Client: The target is the macro domain-containing protein from Anaerolineae bacterium.

Target sequence: METSLNHVTLKLIQGNLTELVVDAIVNSTTTDFDLTLGTGEQILRKGGMSIRAAVQQHIPGEEGQSVLTTAGNLPSRYVIHAVGPRMGSGNERGKLASAVWNTLKLAVQHQLASIAFPPISIGALGYPVEGCATVMAQKIVDFTFEDTVPLKTIIVCLETASTFHIFEQAFRREVETARADAP

Starting binder sequence: MRKGMTPEEEEQLIRYAKRRLKEAIADGSLETDPSVREFLVRAHRYLAGEDPDMREGVRYLLSLP

The structures and effects discussed here are computed by a structure prediction model, not measured, and may not match real binding.

Client: The first trial makes one mutation in the binder's helix 1, Tyr16 to Phe. What does it do?

Consultant: It is predicted to be deleterious, so the starting design remains the parent. Neither version gives a docked position the model is sure of, so no contact can be blamed. The mutation keeps the aromatic ring and removes only the hydroxyl, which suggests that this polar group is worth having.

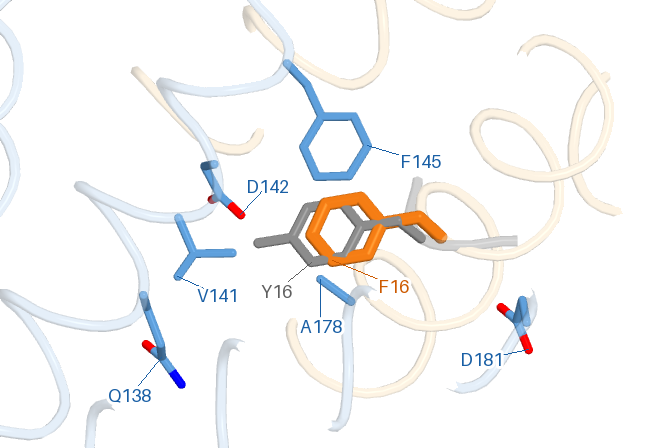
Close-up of Tyr16 to Phe, with the old side chain gray, the new one orange and target residues blue, including Val141, Asp142, Phe145 and Ala178. Only one of the repeated predictions is pictured each time, with dashes for its possible hydrogen bonds; a bond that most other predictions lack is treated as absent in the text.

Client: Next, also in helix 1, Glu11 to Ala. A charged side chain becomes a small, nonpolar one. How does that fare?

Consultant: The mutation is predicted to be neutral, and the parent stays as it was. Again there is no reliable docked position before or after, so the contacts say nothing about why. The result hints only that the negative charge at position 11 is not essential.

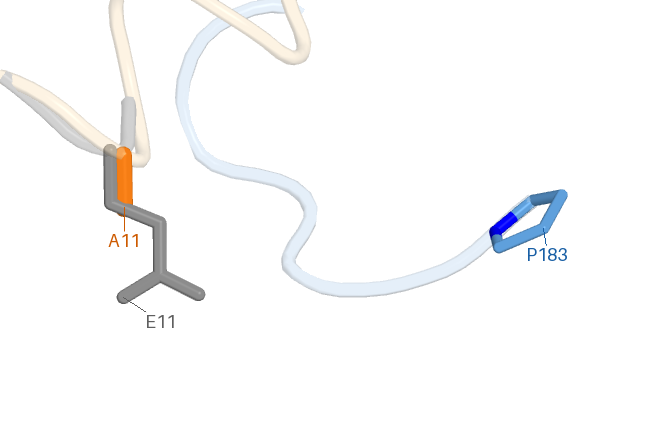
Close-up of Glu11 to Ala, with the target's Pro183 drawn.

Client: What about helix 2, with His44 to Phe?

Consultant: Predicted affinity is much higher, and Phe44 is carried forward in the new parent. The binder now settles into a docked position that the model trusts, which the earlier parent lacked. Yet Phe44 itself has no steady contact with the target. The gain may therefore come from within the binder, where a greasy ring could suit its surroundings better than histidine, but the target contacts cannot confirm that.

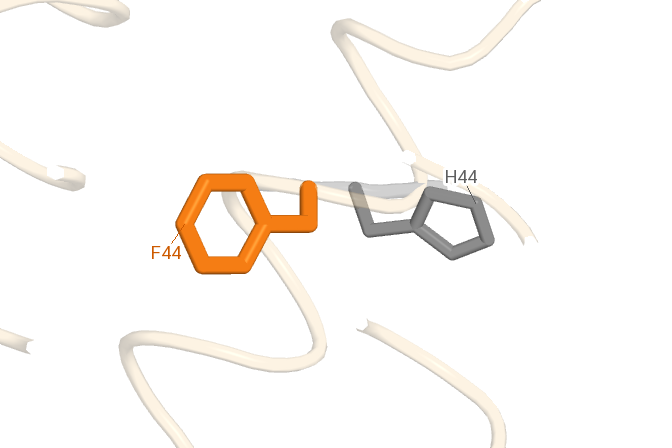
Close-up of His44 to Phe, where no target residue is close enough to be drawn.

Client: Back in helix 1, the next trial is Arg15 to Tyr. It trades a long positive side chain for an aromatic one. What is expected?

Consultant: About the same binding as the parent, which is kept. In the parent, Arg15 lies against the target's Asp181 and forms a salt bridge with it. Tyr15 gives up that salt bridge but still rests on Asp181 and also reaches Ala182. The added contact may roughly make up for the lost charge pairing.

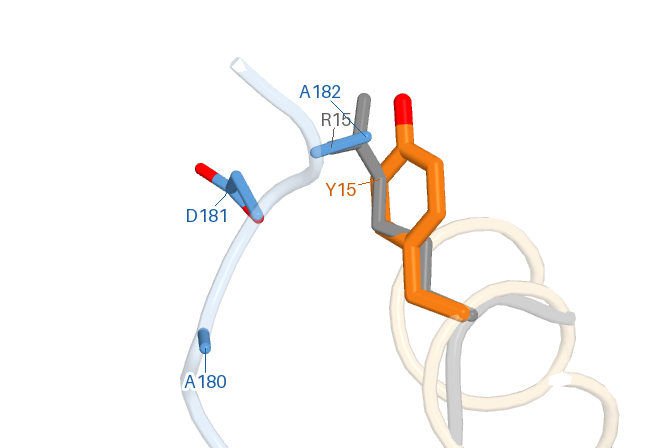
Close-up of Arg15 to Tyr, with the target's Ala180, Asp181 and Ala182 drawn.

Client: Now Glu38 to Lys in helix 2, which reverses the charge. Does the interface accept it?

Consultant: This one is expected to be a weaker binder, and the parent keeps Glu38. That glutamate hydrogen-bonds to the target's Trp101, lies against it, and pairs its negative charge with Lys105. Lys38 holds none of these contacts steadily. A likely reason is that a positive side chain is repelled by Lys105.

Some contacts do appear elsewhere: the binder's Tyr16 hydrogen-bonds to the backbone of Asp142, and its Asp33 forms a salt bridge with Lys139. They do not rescue the prediction.

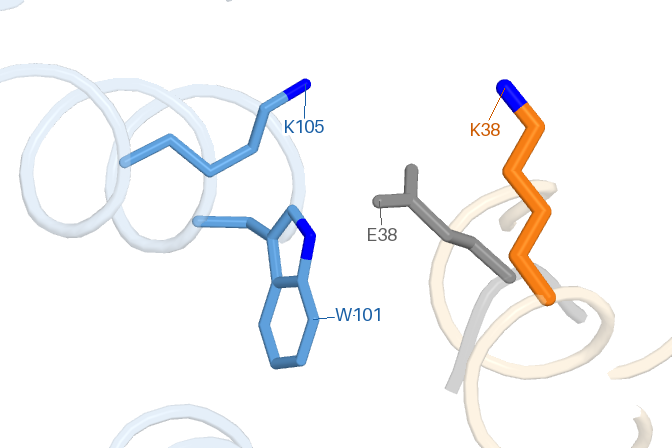
Close-up of Glu38 to Lys, with the target's Trp101 and Lys105 drawn.

Client: Two residues earlier in the same helix, the trial is Val36 to Asp. What happens when a nonpolar side chain becomes an acidic one here?

Consultant: The mutation is predicted to be beneficial, and Asp36 joins Phe44 in the new parent. Val36 makes only a marginal contact with the target's Lys139, whereas Asp36 forms a salt bridge with it. Opposite charges attract, which probably explains the gain.

The exchange is not free of drawbacks. Asp36 also sits near Asp142, another negative residue, and the binder's Arg2 loses a hydrogen bond to the backbone of Asn6. The balance is still predicted to be favorable.

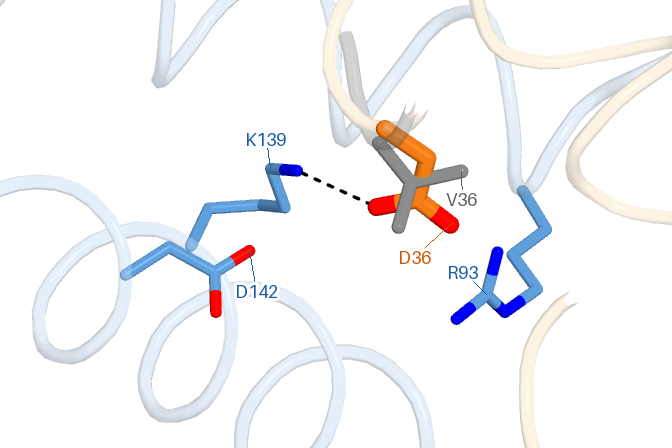
Close-up of Val36 to Asp, with the target's Arg93, Lys139 and Asp142 drawn.

Client: The following trial makes two mutations together: Gln12 to Trp in helix 1 and Arg42 to Asn in helix 2. How does the pair do?

Consultant: The pair is predicted to bind better, and both mutations are carried forward. Gln12 touches the target's Phe145 and hydrogen-bonds to the backbone of Ala178. Trp12 keeps both contacts and spreads over Leu5, Asn6, Arg179, Asp181, Ala182 and Pro183 as well.

At position 42, a salt bridge with Glu146 gives way to a hydrogen bond and close contact with the same residue. The broad new surface under Trp12 looks like the likelier source of the gain, but the mutations were not tried separately, so neither can be given the credit.

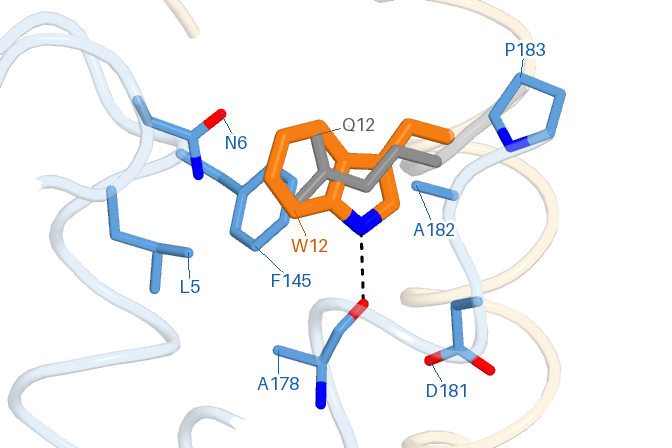
Close-up of Gln12 to Trp, with target residues including Leu5, Phe145, Ala178 and Pro183 drawn.

Client: Helix 3 has not come up yet. What does Val58 to Leu do there?

Consultant: Predicted affinity is higher, so Leu58 is added to the parent. Neither Val58 nor Leu58 has a steady contact with the target. Elsewhere the changes are small: the binder's Phe39 gains contact with Glu146, while Tyr16 loses its hydrogen bond to the backbone of Asp142. These contacts do not clearly explain the improvement. The larger nonpolar side chain may help the binder's own packing, but that is only a guess.

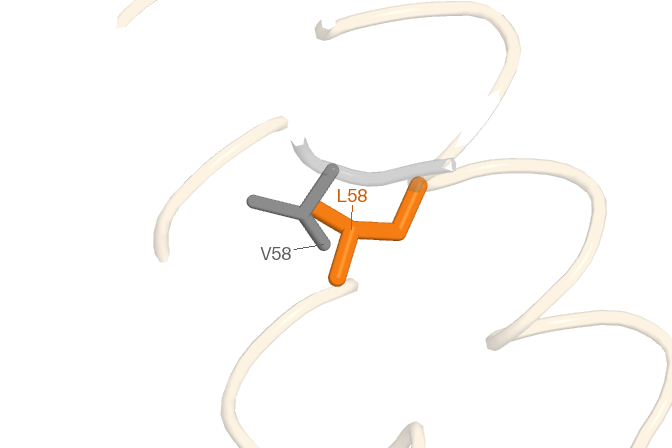
Close-up of Val58 to Leu, where no target residue is close enough to be drawn.

Client: Another double change comes next: Arg19 to Lys in helix 1 and Phe39 to Tyr in helix 2. Both are conservative swaps. Are they tolerated?

Consultant: Together they are predicted to bind worse, and the parent keeps Arg19 and Phe39. Arg19 lies against the target's Thr177 and Asp181 and forms a salt bridge with Asp181. Lys19 stays by Thr177 and hydrogen-bonds to its backbone, but loses Asp181. Tyr39 still rests on Trp101, Asp142 and Phe145, though no longer on Glu146.

Other binder residues lose contacts too: Glu9 with His7, Glu11 with Pro183, and Trp12 with Arg179. The lost charge pairing at Asp181 may contribute, but the trial cannot say which mutation does the harm.

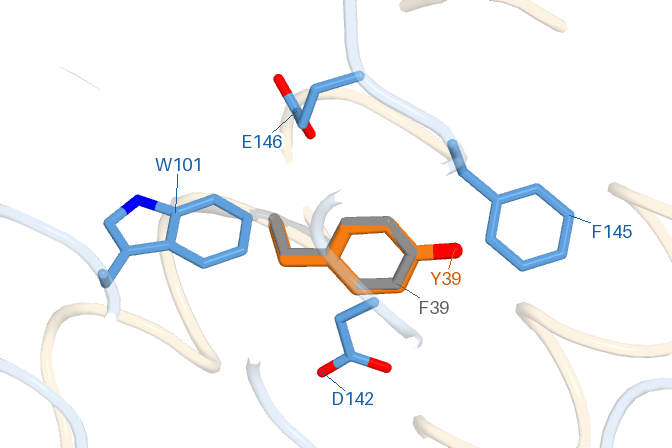
Close-up of Phe39 to Tyr, with the target's Trp101, Asp142, Phe145 and Glu146 drawn.

Client: Position 11 returns, this time with Glu11 to Gly. What does the model make of it?

Consultant: It sees a neutral change, and the parent is kept. Glu11 rests against the target's Pro183, and Gly11, having no side chain to offer, leaves only a trace of that contact. The binder's Tyr16 gains contact with Asp181. Alanine at this position was also predicted to be neutral, so the glutamate's contact with Pro183 seems to add little.

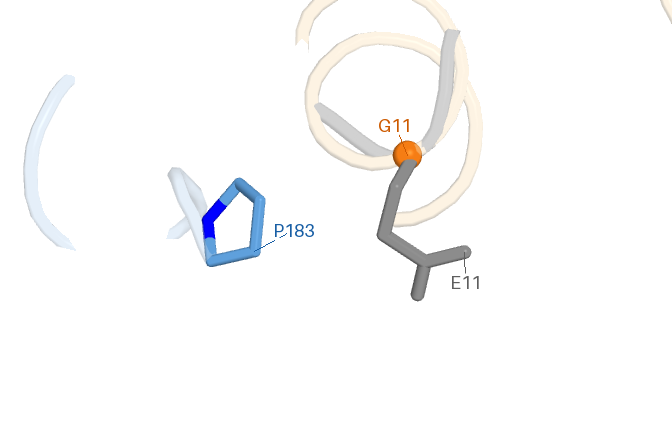
Close-up of Glu11 to Gly, with the target's Pro183 drawn.

Client: Near the start of the chain, in a loop, the next trial is Arg2 to Lys. Does keeping the positive charge keep the binding?

Consultant: Yes, predicted affinity is essentially unchanged, and Arg2 stays in the parent. Arg2 lies against the target's His7, and its backbone hydrogen-bonds with that of Phe145. Lys2 keeps both contacts and adds more: its side chain hydrogen-bonds to Thr148 and to the backbone of Asn6, Thr144 and Glu146. A longer list of contacts does not bring a predicted gain here, and the contacts do not show why.

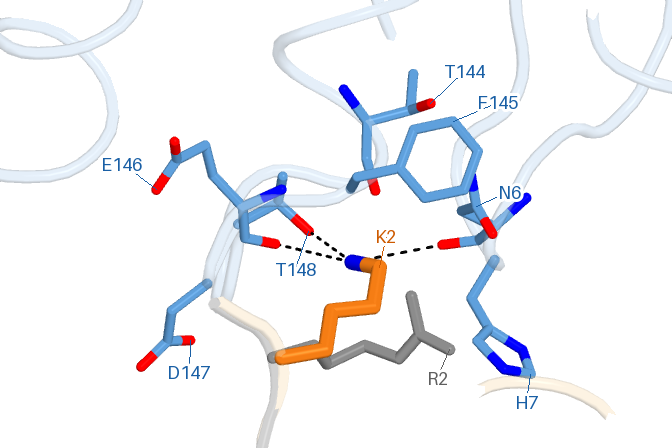
Close-up of Arg2 to Lys, with target residues including Asn6, His7, Phe145 and Thr148 drawn.

Client: Position 42 also returns, with Asn42 to Asp in helix 2. What does the added negative charge do?

Consultant: Very little: the mutation is predicted to be neutral, and the parent retains Asn42. Asn42 hydrogen-bonds to the target's Glu146 and lies against it. Asp42 keeps the close contact but loses the hydrogen bond, and places one negative charge near another. That would normally be unfavorable, so its cost at this spot is presumably small.

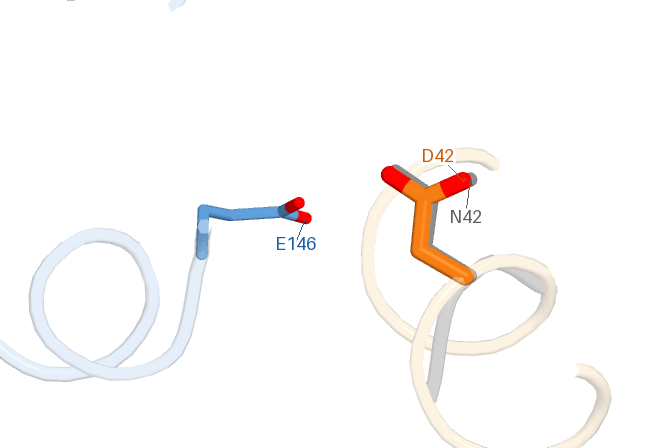
Close-up of Asn42 to Asp, with the target's Glu146 drawn.

Client: In helix 1, consider Arg20 to Gly, which removes a large charged side chain. What is the effect?

Consultant: It is predicted to be strongly deleterious, and the parent keeps Arg20. This arginine forms a salt bridge with the target's Asp142 and lies against Gln138, despite having the like-charged Lys139 nearby. With Gly20, the model no longer finds a docked position it trusts. Losing the positive charge that pairs with Asp142 is a likely cause, but glycine also makes helices more flexible, and this trial cannot separate the two.

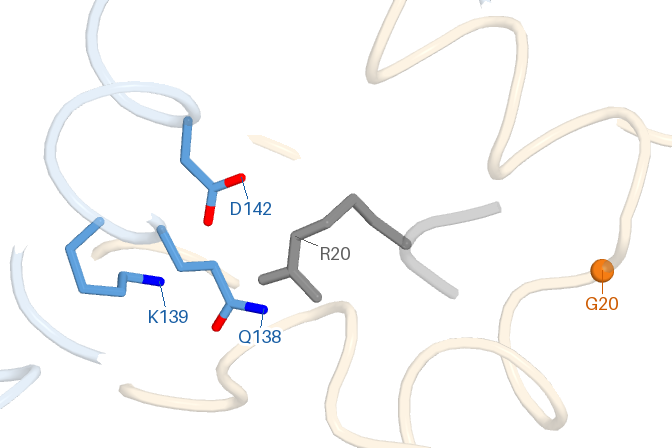
Close-up of Arg20 to Gly, with the variant laid onto the earlier design's pose and the target's Gln138, Lys139 and Asp142 drawn.

Client: Returning to the first loop, what does Lys3 to Asn do?

Consultant: The model expects no real change in binding, so the parent stands. Lys3 has only a slight contact with the target's Asp147, and Asn3 has none that lasts. The neighboring Arg2 also loses its backbone hydrogen bond with Phe145, yet the prediction hardly moves. Lys3 probably contributes little because it has so little contact to lose.

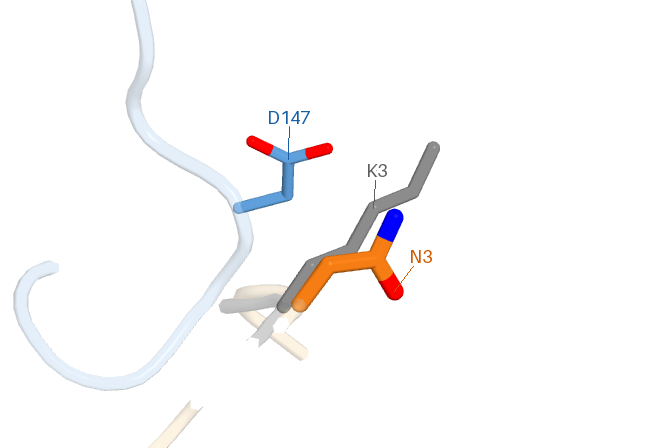
Close-up of Lys3 to Asn, with the target's Asp147 drawn.

Client: And Thr32 to Asn, in the loop before helix 2?

Consultant: This too is predicted to be neutral, and Thr32 stays in the parent. The backbone at position 32 hydrogen-bonds to the target's Asn91 with either residue. Asn32 also brings its side chain against Asn91, without a predicted benefit. Since the shared hydrogen bond comes from the backbone, it probably depends little on the side chain.

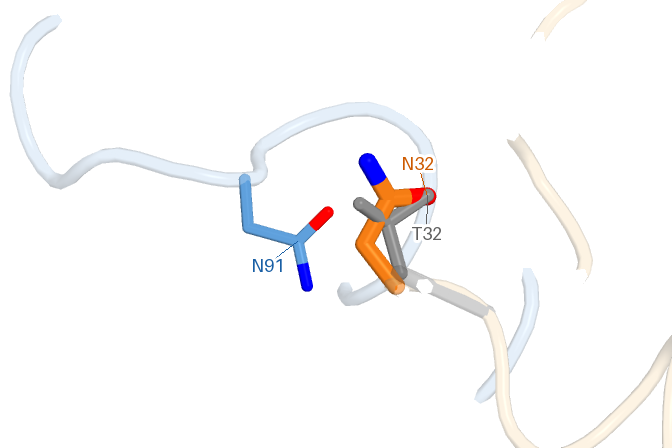
Close-up of Thr32 to Asn, with the target's Asn91 drawn.

Client: Which design is the overall best, and how does it compare with the start?

Consultant: It is the parent set by the Val58 to Leu trial, and it is predicted to bind far better than the starting design. It carries five mutations: Gln12 to Trp, Val36 to Asp, Arg42 to Asn, His44 to Phe and Val58 to Leu.

Final binder sequence: MRKGMTPEEEEWLIRYAKRRLKEAIADGSLETDPSDREFLVNAFRYLAGEDPDMREGLRYLLSLP

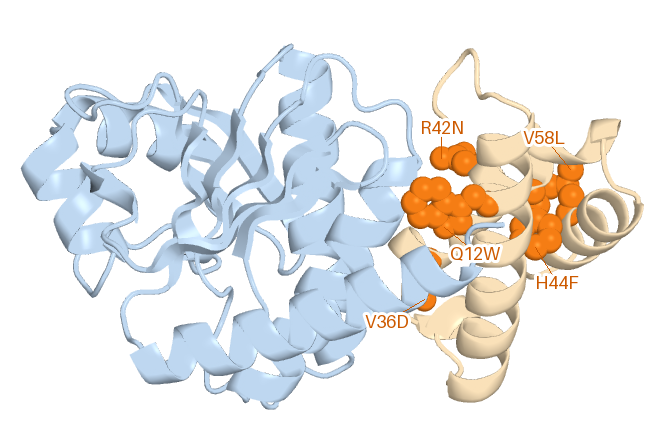
The whole final complex, with the target pale blue, the binder pale orange and the side chains that differ from the start shown as orange spheres.

Client: What, then, does this target want from a binder?

Consultant: The predictions favor matching its charges and covering its nonpolar patch. Helices 1 and 2 carry most of the interface.

At position 36, an acidic side chain suits Lys139. At position 38, glutamate suits Trp101 and Lys105, and lysine is best avoided. At position 20, arginine pairs with Asp142, and glycine is the change to avoid most.

At position 12, a broad aromatic side chain covers Leu5, Phe145, Ala178 and Ala182, though its predicted benefit was seen only alongside Arg42 to Asn. Arg19 and Phe39 are best kept together, since their joint replacement is predicted to hurt and the blame cannot be divided. Tyrosine is favored over phenylalanine at position 16, but that comparison was made before the model had a reliable docked position.

Other positions are more forgiving. The substitutions tried at 2, 3, 11, 15 and 32 are all predicted to be neutral, as is aspartate in place of asparagine at 42. New contacts at such places need not raise predicted affinity.

Finally, residues away from the target deserve attention. Phenylalanine at 44 and leucine at 58 are both favored without steady target contact, perhaps because they support the binder's own fold.